The target is glutaredoxin from Bacillota.

Target sequence: MKKITAFYLTGCPYCANAKKALKDLIAENPEYGKVEIDWIEETQHPDLVAGHQYYYDPSMFDGFHKLYEAQPGESFEETKANVRRVLDYALKY

Starting binder sequence: MDDMTADELITLLQILLRDGARMLYTGEISDEEFLEIQELAMEIAEKIIEKLKEEGDEEWVEIAEESYEELKEDREKLLKRIESR

In silico complex, binder last:
């Protein structure tokens, strides 16, 4: 099972949207709650952002391998599908 | 800001906070200067909420309002830290 690193910003609606999607997914399938996600707030840890290739928040990584990056205009259902894919990835490997 | 979409404003807010935090970490700006950046970010967040209300997207309004309150709490923490020095 892979540990996921998720970069986010407090005050960012896209980040709040993704966190809401995660809660819904865990409620639907408790196996998703087994995935360890290390949420790193960028204003608190700018040093940990270094070396990661992304522009928009939130962005989810396995090490330096980007699995998901939020895009402007994403719906909640699109975000939920994208977060589900990250969780499926983490559970598979 | 008046001709920007909600999505463009969210992107601006992300850039402002990320670049501001980097400058604070490197010592390019002070805590007081970062507090000013957080104030600007709150103004942007208020505009985002306005745009989402005009669009009638109640779910996004709720999300944006929650995010705004989180940002306000972060700013209040920094303000207290500055005042206690």
């Amino acid at each position: 099972m892979k540990k996921i690193t998720a970069f986010y910003l407090t005050g960012c609606p896209y980040c709040a949207n993704a966190k809401k999607a995660l809660k819904d997914l865990i409620a639907e399938n408790p196996e998703y709650g087994k995935v360890e996600i290390d949420w790193i707030e960028e204003t608190q840890h700018p040093d940990l952002v270094a070396g990661h290739q992304y522009y928009y928040d939130p962005s989810m990584f396995d090490g330096f391998h980007k699995l998901y990056e939020a895009q402007p205009g994403e719906s909640f259902e699109e975000t939920k599908a994208n977060v589900r894919r990250v969780l499926d990835y983490a559970l598979k490997y | 800001m008046d001709d920007m979409t909600a999505d463009e404003l969210i992107t601006l807010l992300q850039i402002l906070l990320r670049d501001g935090a980097r400058m604070l970490y490197t010592g390019e700006i002070s805590d007081e200067e970062f507090l000013e950046i957080q104030e600007l970010a709150m103004e942007i967040a208020e505009k985002i909420i306005e745009k989402l209300k005009e669009e009638g997207d109640e779910e996004w309004v709720e999300i944006a309002e929650e995010s705004y309150e989180e940002l306000k709490e972060d700013r209040e923490k920094l303000l207290k830290r500055i005042e206690s020095r």

All structures here are computer models, and the binding outcomes are predicted from them rather than measured.

If we built Ile10Arg + Ala21Val + Glu70Leu, would it beat the starting binder, our first baseline? Probably not; it is predicted to fall far short. The model cannot place this design reliably. In the baseline, binder Ile10 rests against target Pro13 and Tyr14, Ala21 meets target Thr43, and Glu70 only grazes the surface. A long, charged arginine may suit those two rings poorly, though any of the mutations could be responsible.

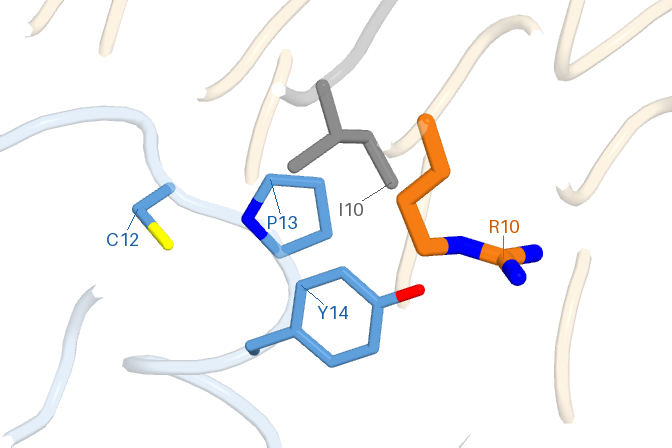
Ile10Arg beside target Pro13 and Tyr14, with the old side chain gray, the new one orange and target residues blue. Only one of the repeated predictions is pictured each time, with dashes for its possible hydrogen bonds; a bond that most other predictions lack is treated as absent in the text.

Would ordering Leu13Trp + Phe34Trp + Asp57Asn give us a better binder? Yes, a better one is predicted, and it becomes the baseline. On the binder's first helix, Leu13 only brushes target Gly11 and Cys12, whereas tryptophan lies against both and reaches target Leu9. That broader coverage plausibly helps, since binder Trp34 simply keeps the contact with target Thr43 and binder loop position 57 has no lasting contact either way.

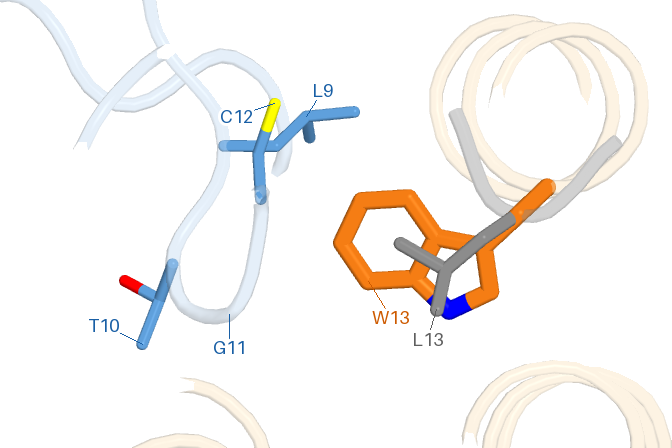
Leu13Trp beside target Leu9, Thr10, Gly11 and Cys12.

Does Arg18Glu + Glu70Arg + Asp74Glu favor binding or disfavor it? It strongly disfavors it in the prediction, and no dependable complex emerges. Binder Arg18 normally forms salt bridges with target Glu42 and Asp57 and a hydrogen bond to the backbone of target Tyr55. Glutamate would face those acids with a like charge, making it a likelier culprit than the two mutations at lightly engaged positions.

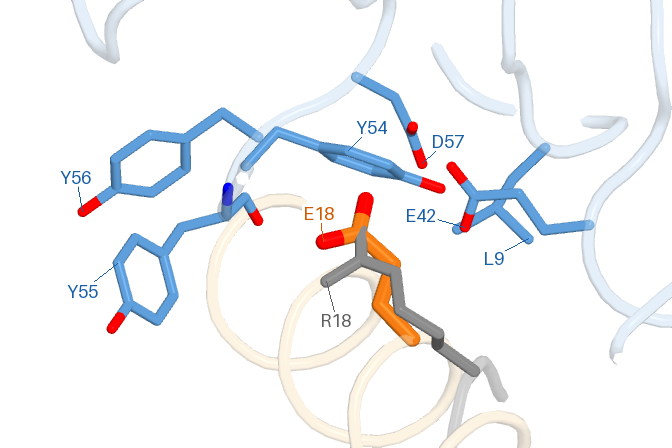
Arg18Glu among target Glu42, Tyr54, Tyr55 and Asp57.

Should we expect Trp13Leu + Tyr25Phe + Trp60His to boost binding? No, expect a steep decline. With no convincing placement, only the old contacts offer clues. Binder Trp13 covers the target loop around Gly11, Tyr25 meets target Pro46 and Asp47, and Trp60 spans target Pro13, Tyr14 and Asn17. Shrinking both tryptophans while removing a hydroxyl may sacrifice too much surface.

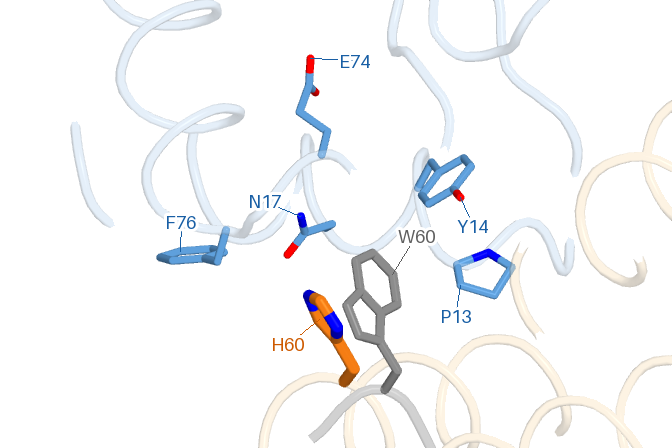
Trp60His near target Pro13, Tyr14 and Asn17.

Does Trp13Leu + Glu43Lys + Ile63Thr make the binder stick better? No, predicted binding is worse. On the binder's third helix, Thr63 keeps target Pro13, adds Ala16 and hydrogen-bonds to Lys20, while binder position 43 stays out of contact. Binder Leu13, however, gives up nearly all of tryptophan's coverage, which may outweigh those gains.

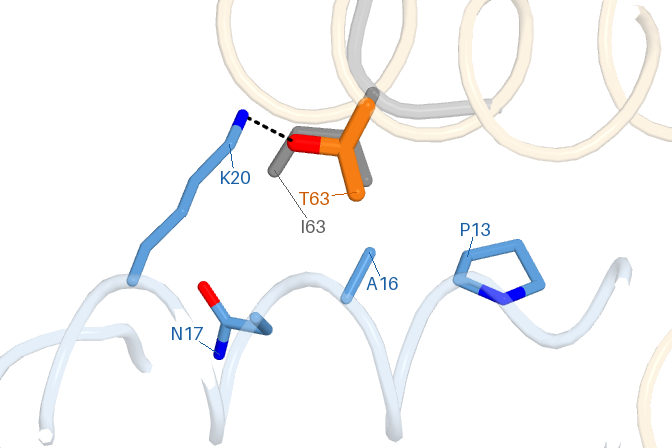
Ile63Thr near target Pro13, Ala16 and Lys20.

Would Ile10Ala + Arg22Trp + Asp74His, once built, outdo the baseline? Probably not; it is predicted to fall short. Binder Trp22 settles against target Pro46, and His74 meets target Thr10 and hydrogen-bonds to target Gln44. But the small Ala10 hardly reaches target Tyr14, and binder Arg18 fits less closely against target Glu42. The lost packing may matter more than the additions.

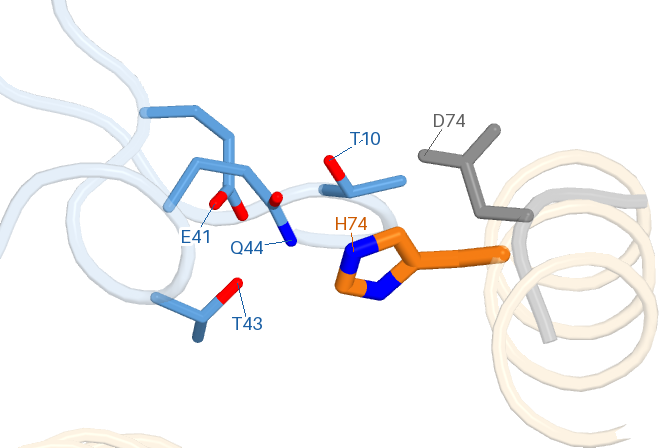
Asp74His beside target Thr10 and Gln44.

Would we get a better binder by ordering Trp13Asn + Gln14Ile? Yes, a far better one by prediction, and it is the new baseline. Binder Asn13 surrenders most of tryptophan's contacts. Next door, Ile14 trades glutamine's hydrogen bond to the backbone of target Asp57 for packing against target Cys12, while keeping target Leu9. A nonpolar side chain plausibly suits that pair better. Binder Ile63 and Leu71 also gain contact with target Ala16 and Gly11, respectively, perhaps because the smaller residue 13 leaves room.

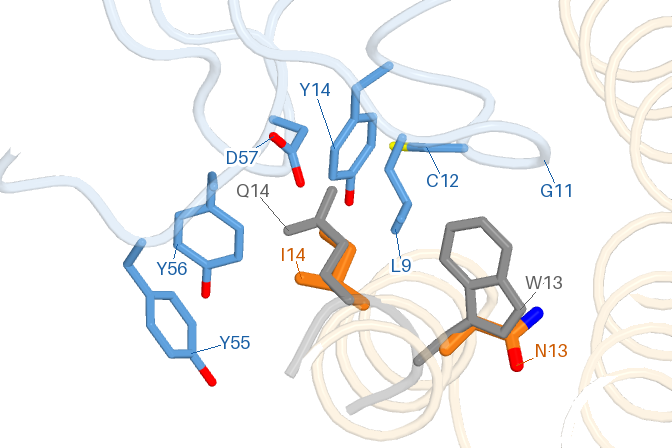
Gln14Ile and Trp13Asn near target Leu9, Cys12 and Asp57.

Is Ile14Gln + Trp60Met + Ile63Thr favorable or unfavorable for binding? Very unfavorable, the model predicts. Binder Gln14 recovers its backbone hydrogen bond but loses target Cys12, and Met60 loses target Asn17. Thr63 hydrogen-bonds to that asparagine, and binder Glu66 gains a salt bridge to target Lys20, yet these polar links apparently cannot replace the packing.

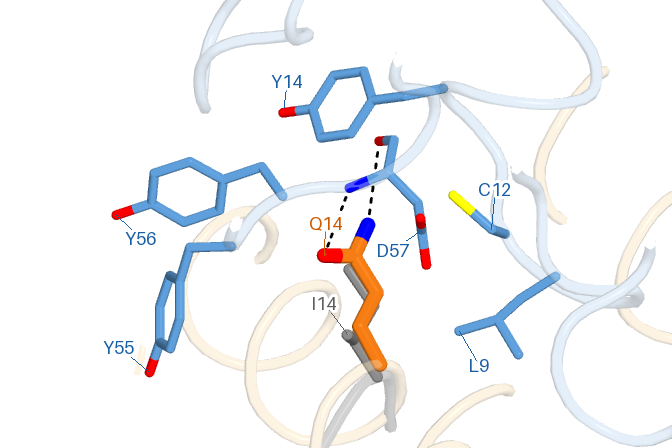
Ile14Gln beside target Leu9, Cys12 and Asp57.

Is a boost likely from Asp7Val + Asn13Trp + Leu78Tyr? No, expect a large drop. Binder Val7 cannot make aspartate's hydrogen bond to target Tyr14, and Tyr78 finds no stable partner. Trp13 covers its loop again, but binder Ile10, Thr11 and Ile15 lose target Pro13, Tyr56 and Tyr55, respectively. This suggests the first helix sits less snugly.

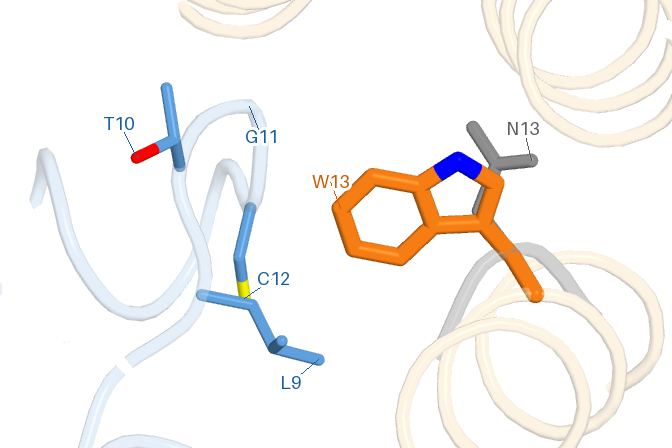
Asn13Trp beside the target loop from Leu9 to Cys12.

Would Ala21Glu + Ser67Leu help the binder hold on? No, computed binding is much worse, and the model finds no trustworthy arrangement. Both original side chains are small and close to the target: Ala21 against target Thr43, Ser67 against target Gly11 and Pro13. Larger replacements may crowd these spots, though their effects cannot be separated.

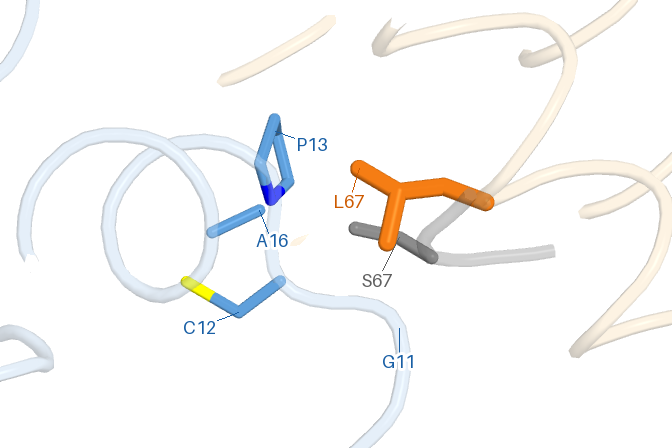
Ser67Leu near target Gly11, Cys12 and Pro13.

Suppose we made Asn13Trp + Trp60Met: would it beat the baseline? Probably not; the prediction puts it far behind. Binder Trp13 lies along target Leu9 through Cys12, but Met60 holds only target Pro13, losing Tyr14 and Asn17. A flexible methionine seems a poor substitute for a broad ring, although Trp13 may carry its own cost.

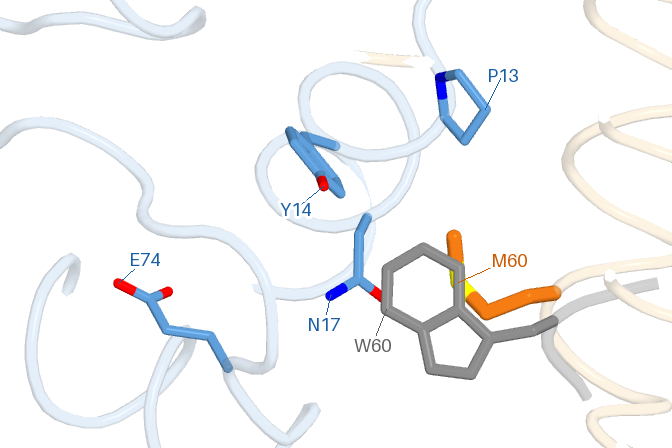
Trp60Met beside target Pro13, Tyr14 and Asn17.

Would an order for Thr11Ile + Ala21Glu + Trp60Tyr deliver a better binder? No, a much worse one is predicted. Binder Ile11 swaps target Tyr55 for Pro72, and Tyr60 loses target Tyr14. Glu21 fits here, hydrogen-bonding to target Thr43 and Gln44, but binder Leu17, Tyr25 and Trp34 lose target Leu9, Asp47 and Thr43, respectively. New hydrogen bonds again seem insufficient to repay lost packing.

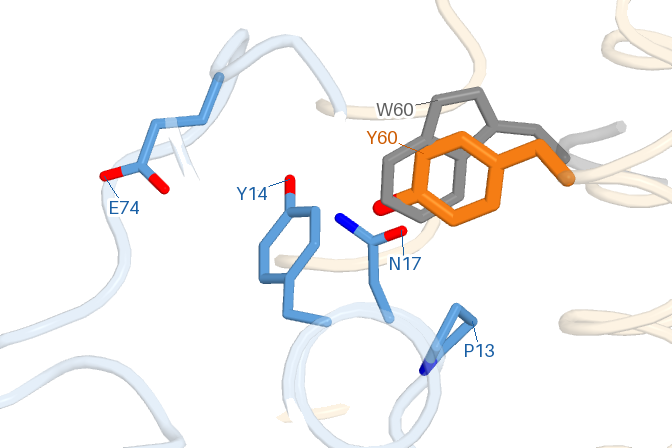
Trp60Tyr beside target Pro13, Tyr14 and Asn17.

Does Leu9Ala + Ile14Gln + Ile63Thr help binding or hinder it? It is predicted to hinder it badly. Binder position 9 has no lasting contact. Gln14 keeps target Leu9 and Cys12 and bonds to the backbone of target Asp57, while Thr63 exchanges target Ala16 and Asn17 for a hydrogen bond to Lys20. The cost may lie in burying polar groups where two isoleucines sat.

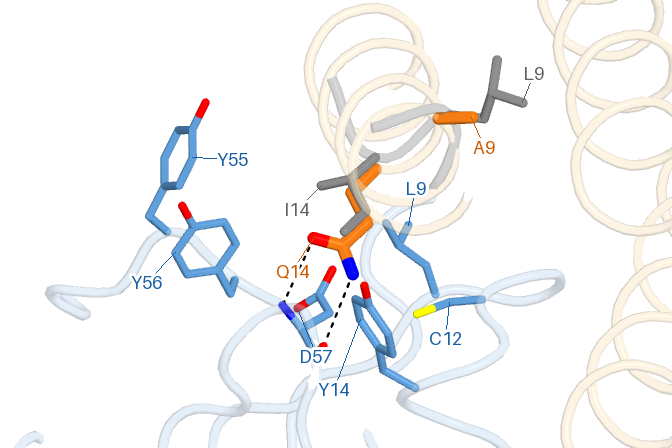
Ile14Gln and binder Leu9Ala, shown with target Leu9, Cys12 and Asp57.

Can we expect Asn13Trp + Ile63Thr to strengthen binding? No, expect a sharp decline. Binder Trp13 regains the target loop, and Thr63 and Glu66 both engage target Lys20, but position 63 loses target Ala16 and Asn17. Less nonpolar cover on that helix, extra bulk at binder position 13, or both could explain it.

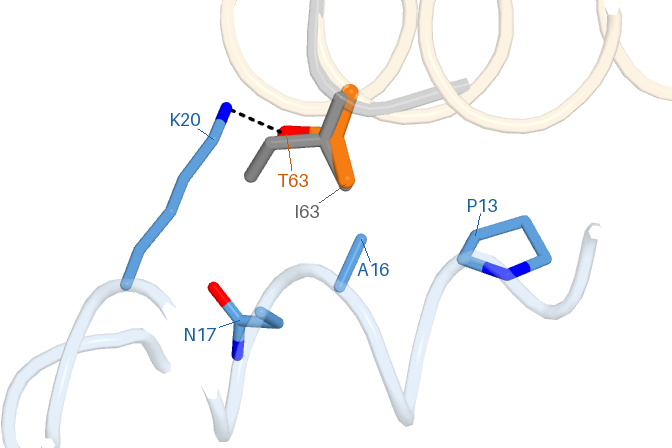
Ile63Thr alongside target Pro13, Ala16, Asn17 and Lys20.

Does Ile15Thr + Asn57Asp + Asp74Glu make the binder grip better? Yes, predicted binding improves, and this becomes the baseline. Binder Thr15 replaces nonpolar contact with a hydrogen bond to target Tyr55, and the longer Glu74 settles against target Thr10. Binder position 57, aspartate once more, remains uninvolved. Binder Ile14 also gains target Tyr56, and Glu70 bonds to the backbone of target Gly11. These polar contacts may help because the main packing survives.

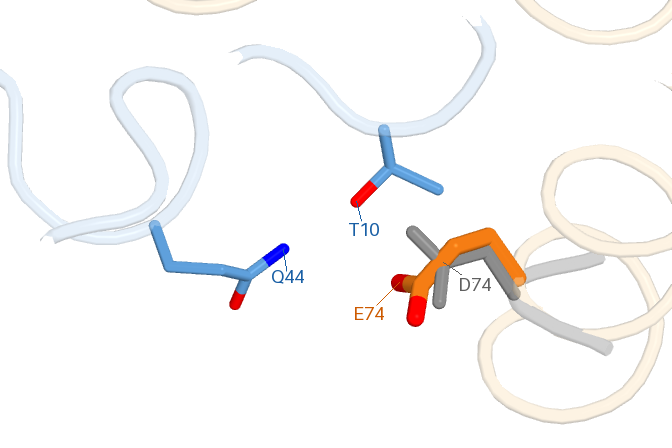
Asp74Glu beside target Thr10 and Gln44.

If built, would Asn13Trp + Trp60Met + Ile63Thr surpass that baseline? Probably not; it is predicted to trail far behind. Although binder Trp13 adds loop contacts, Met60 and Thr63 both release target Asn17, and Thr63 also loses target Ala16. Binder Asp7, Ile10 and Thr11 shed contacts too, suggesting a poorer fit across two helices.

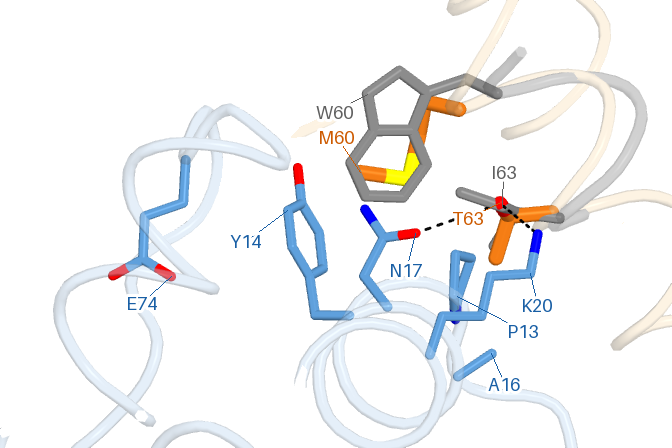
Ile63Thr and Trp60Met near target Pro13, Tyr14, Ala16 and Asn17.

Would ordering Ile10Val + Thr15Leu + Trp34His get us a better binder? No, an equivalent one is predicted, so the baseline stays. Binder Val10 preserves contact with target Pro13 and Tyr14. Leu15 loses the hydrogen bond to target Tyr55, and His34 leaves target Thr43. New hydrogen bonds may compensate, from binder Asp7 to target Gly73 and from binder Thr11 to target Tyr55 and Tyr56.

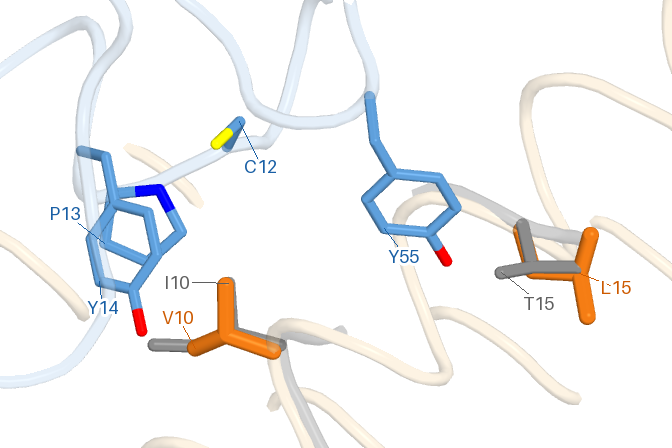
Ile10Val and Thr15Leu near target Pro13, Tyr14 and Tyr55.

The best design overall carries Leu13Asn + Gln14Ile + Ile15Thr + Phe34Trp + Asp74Glu relative to the start, and is predicted to bind far better than it.

Final binder sequence: MDDMTADELITLNITLLRDGARMLYTGEISDEEWLEIQELAMEIAEKIIEKLKEEGDEEWVEIAEESYEELKEEREKLLKRIESR

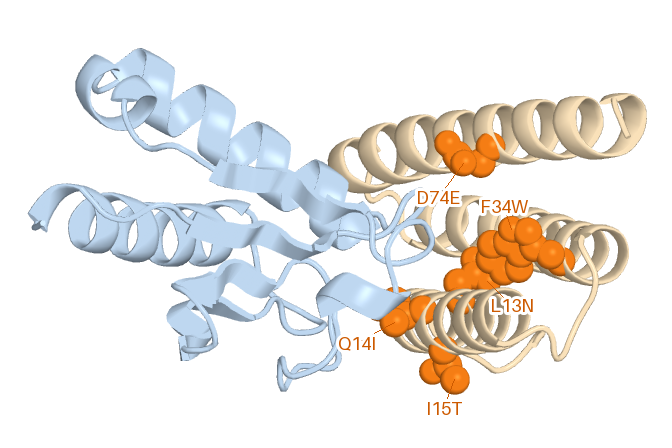
The final complex, with the target pale blue, the binder pale orange and side chains that differ from the start as orange spheres.

So what does this target want? The mutations came in groups, so individual preferences are inferences. On the binder's first helix, the predictions favor branched nonpolar side chains: Ile14 against target Leu9, Cys12 and Tyr56, and isoleucine or valine at position 10 against target Pro13 and Tyr14. They also favor keeping a positive Arg18 facing target Glu42 and Asp57, and Asp7 bonded to target Tyr14. On the third helix, they favor broad Trp60 and nonpolar Ile63 over the target helix from Pro13 to Asn17. Binder Thr15 and Glu74 fit well around this core, though positions 15 and 34 seem negotiable.

The predictions argue against an acid at binder position 18, glutamine at 14, threonine at 63, a smaller residue at 60, and enlarging 21 and 67 together. Once Ile14 is present, they favor compact Asn13 over tryptophan, despite its lesser contact. Above all, they favor adding hydrogen bonds only where the nonpolar packing stays intact.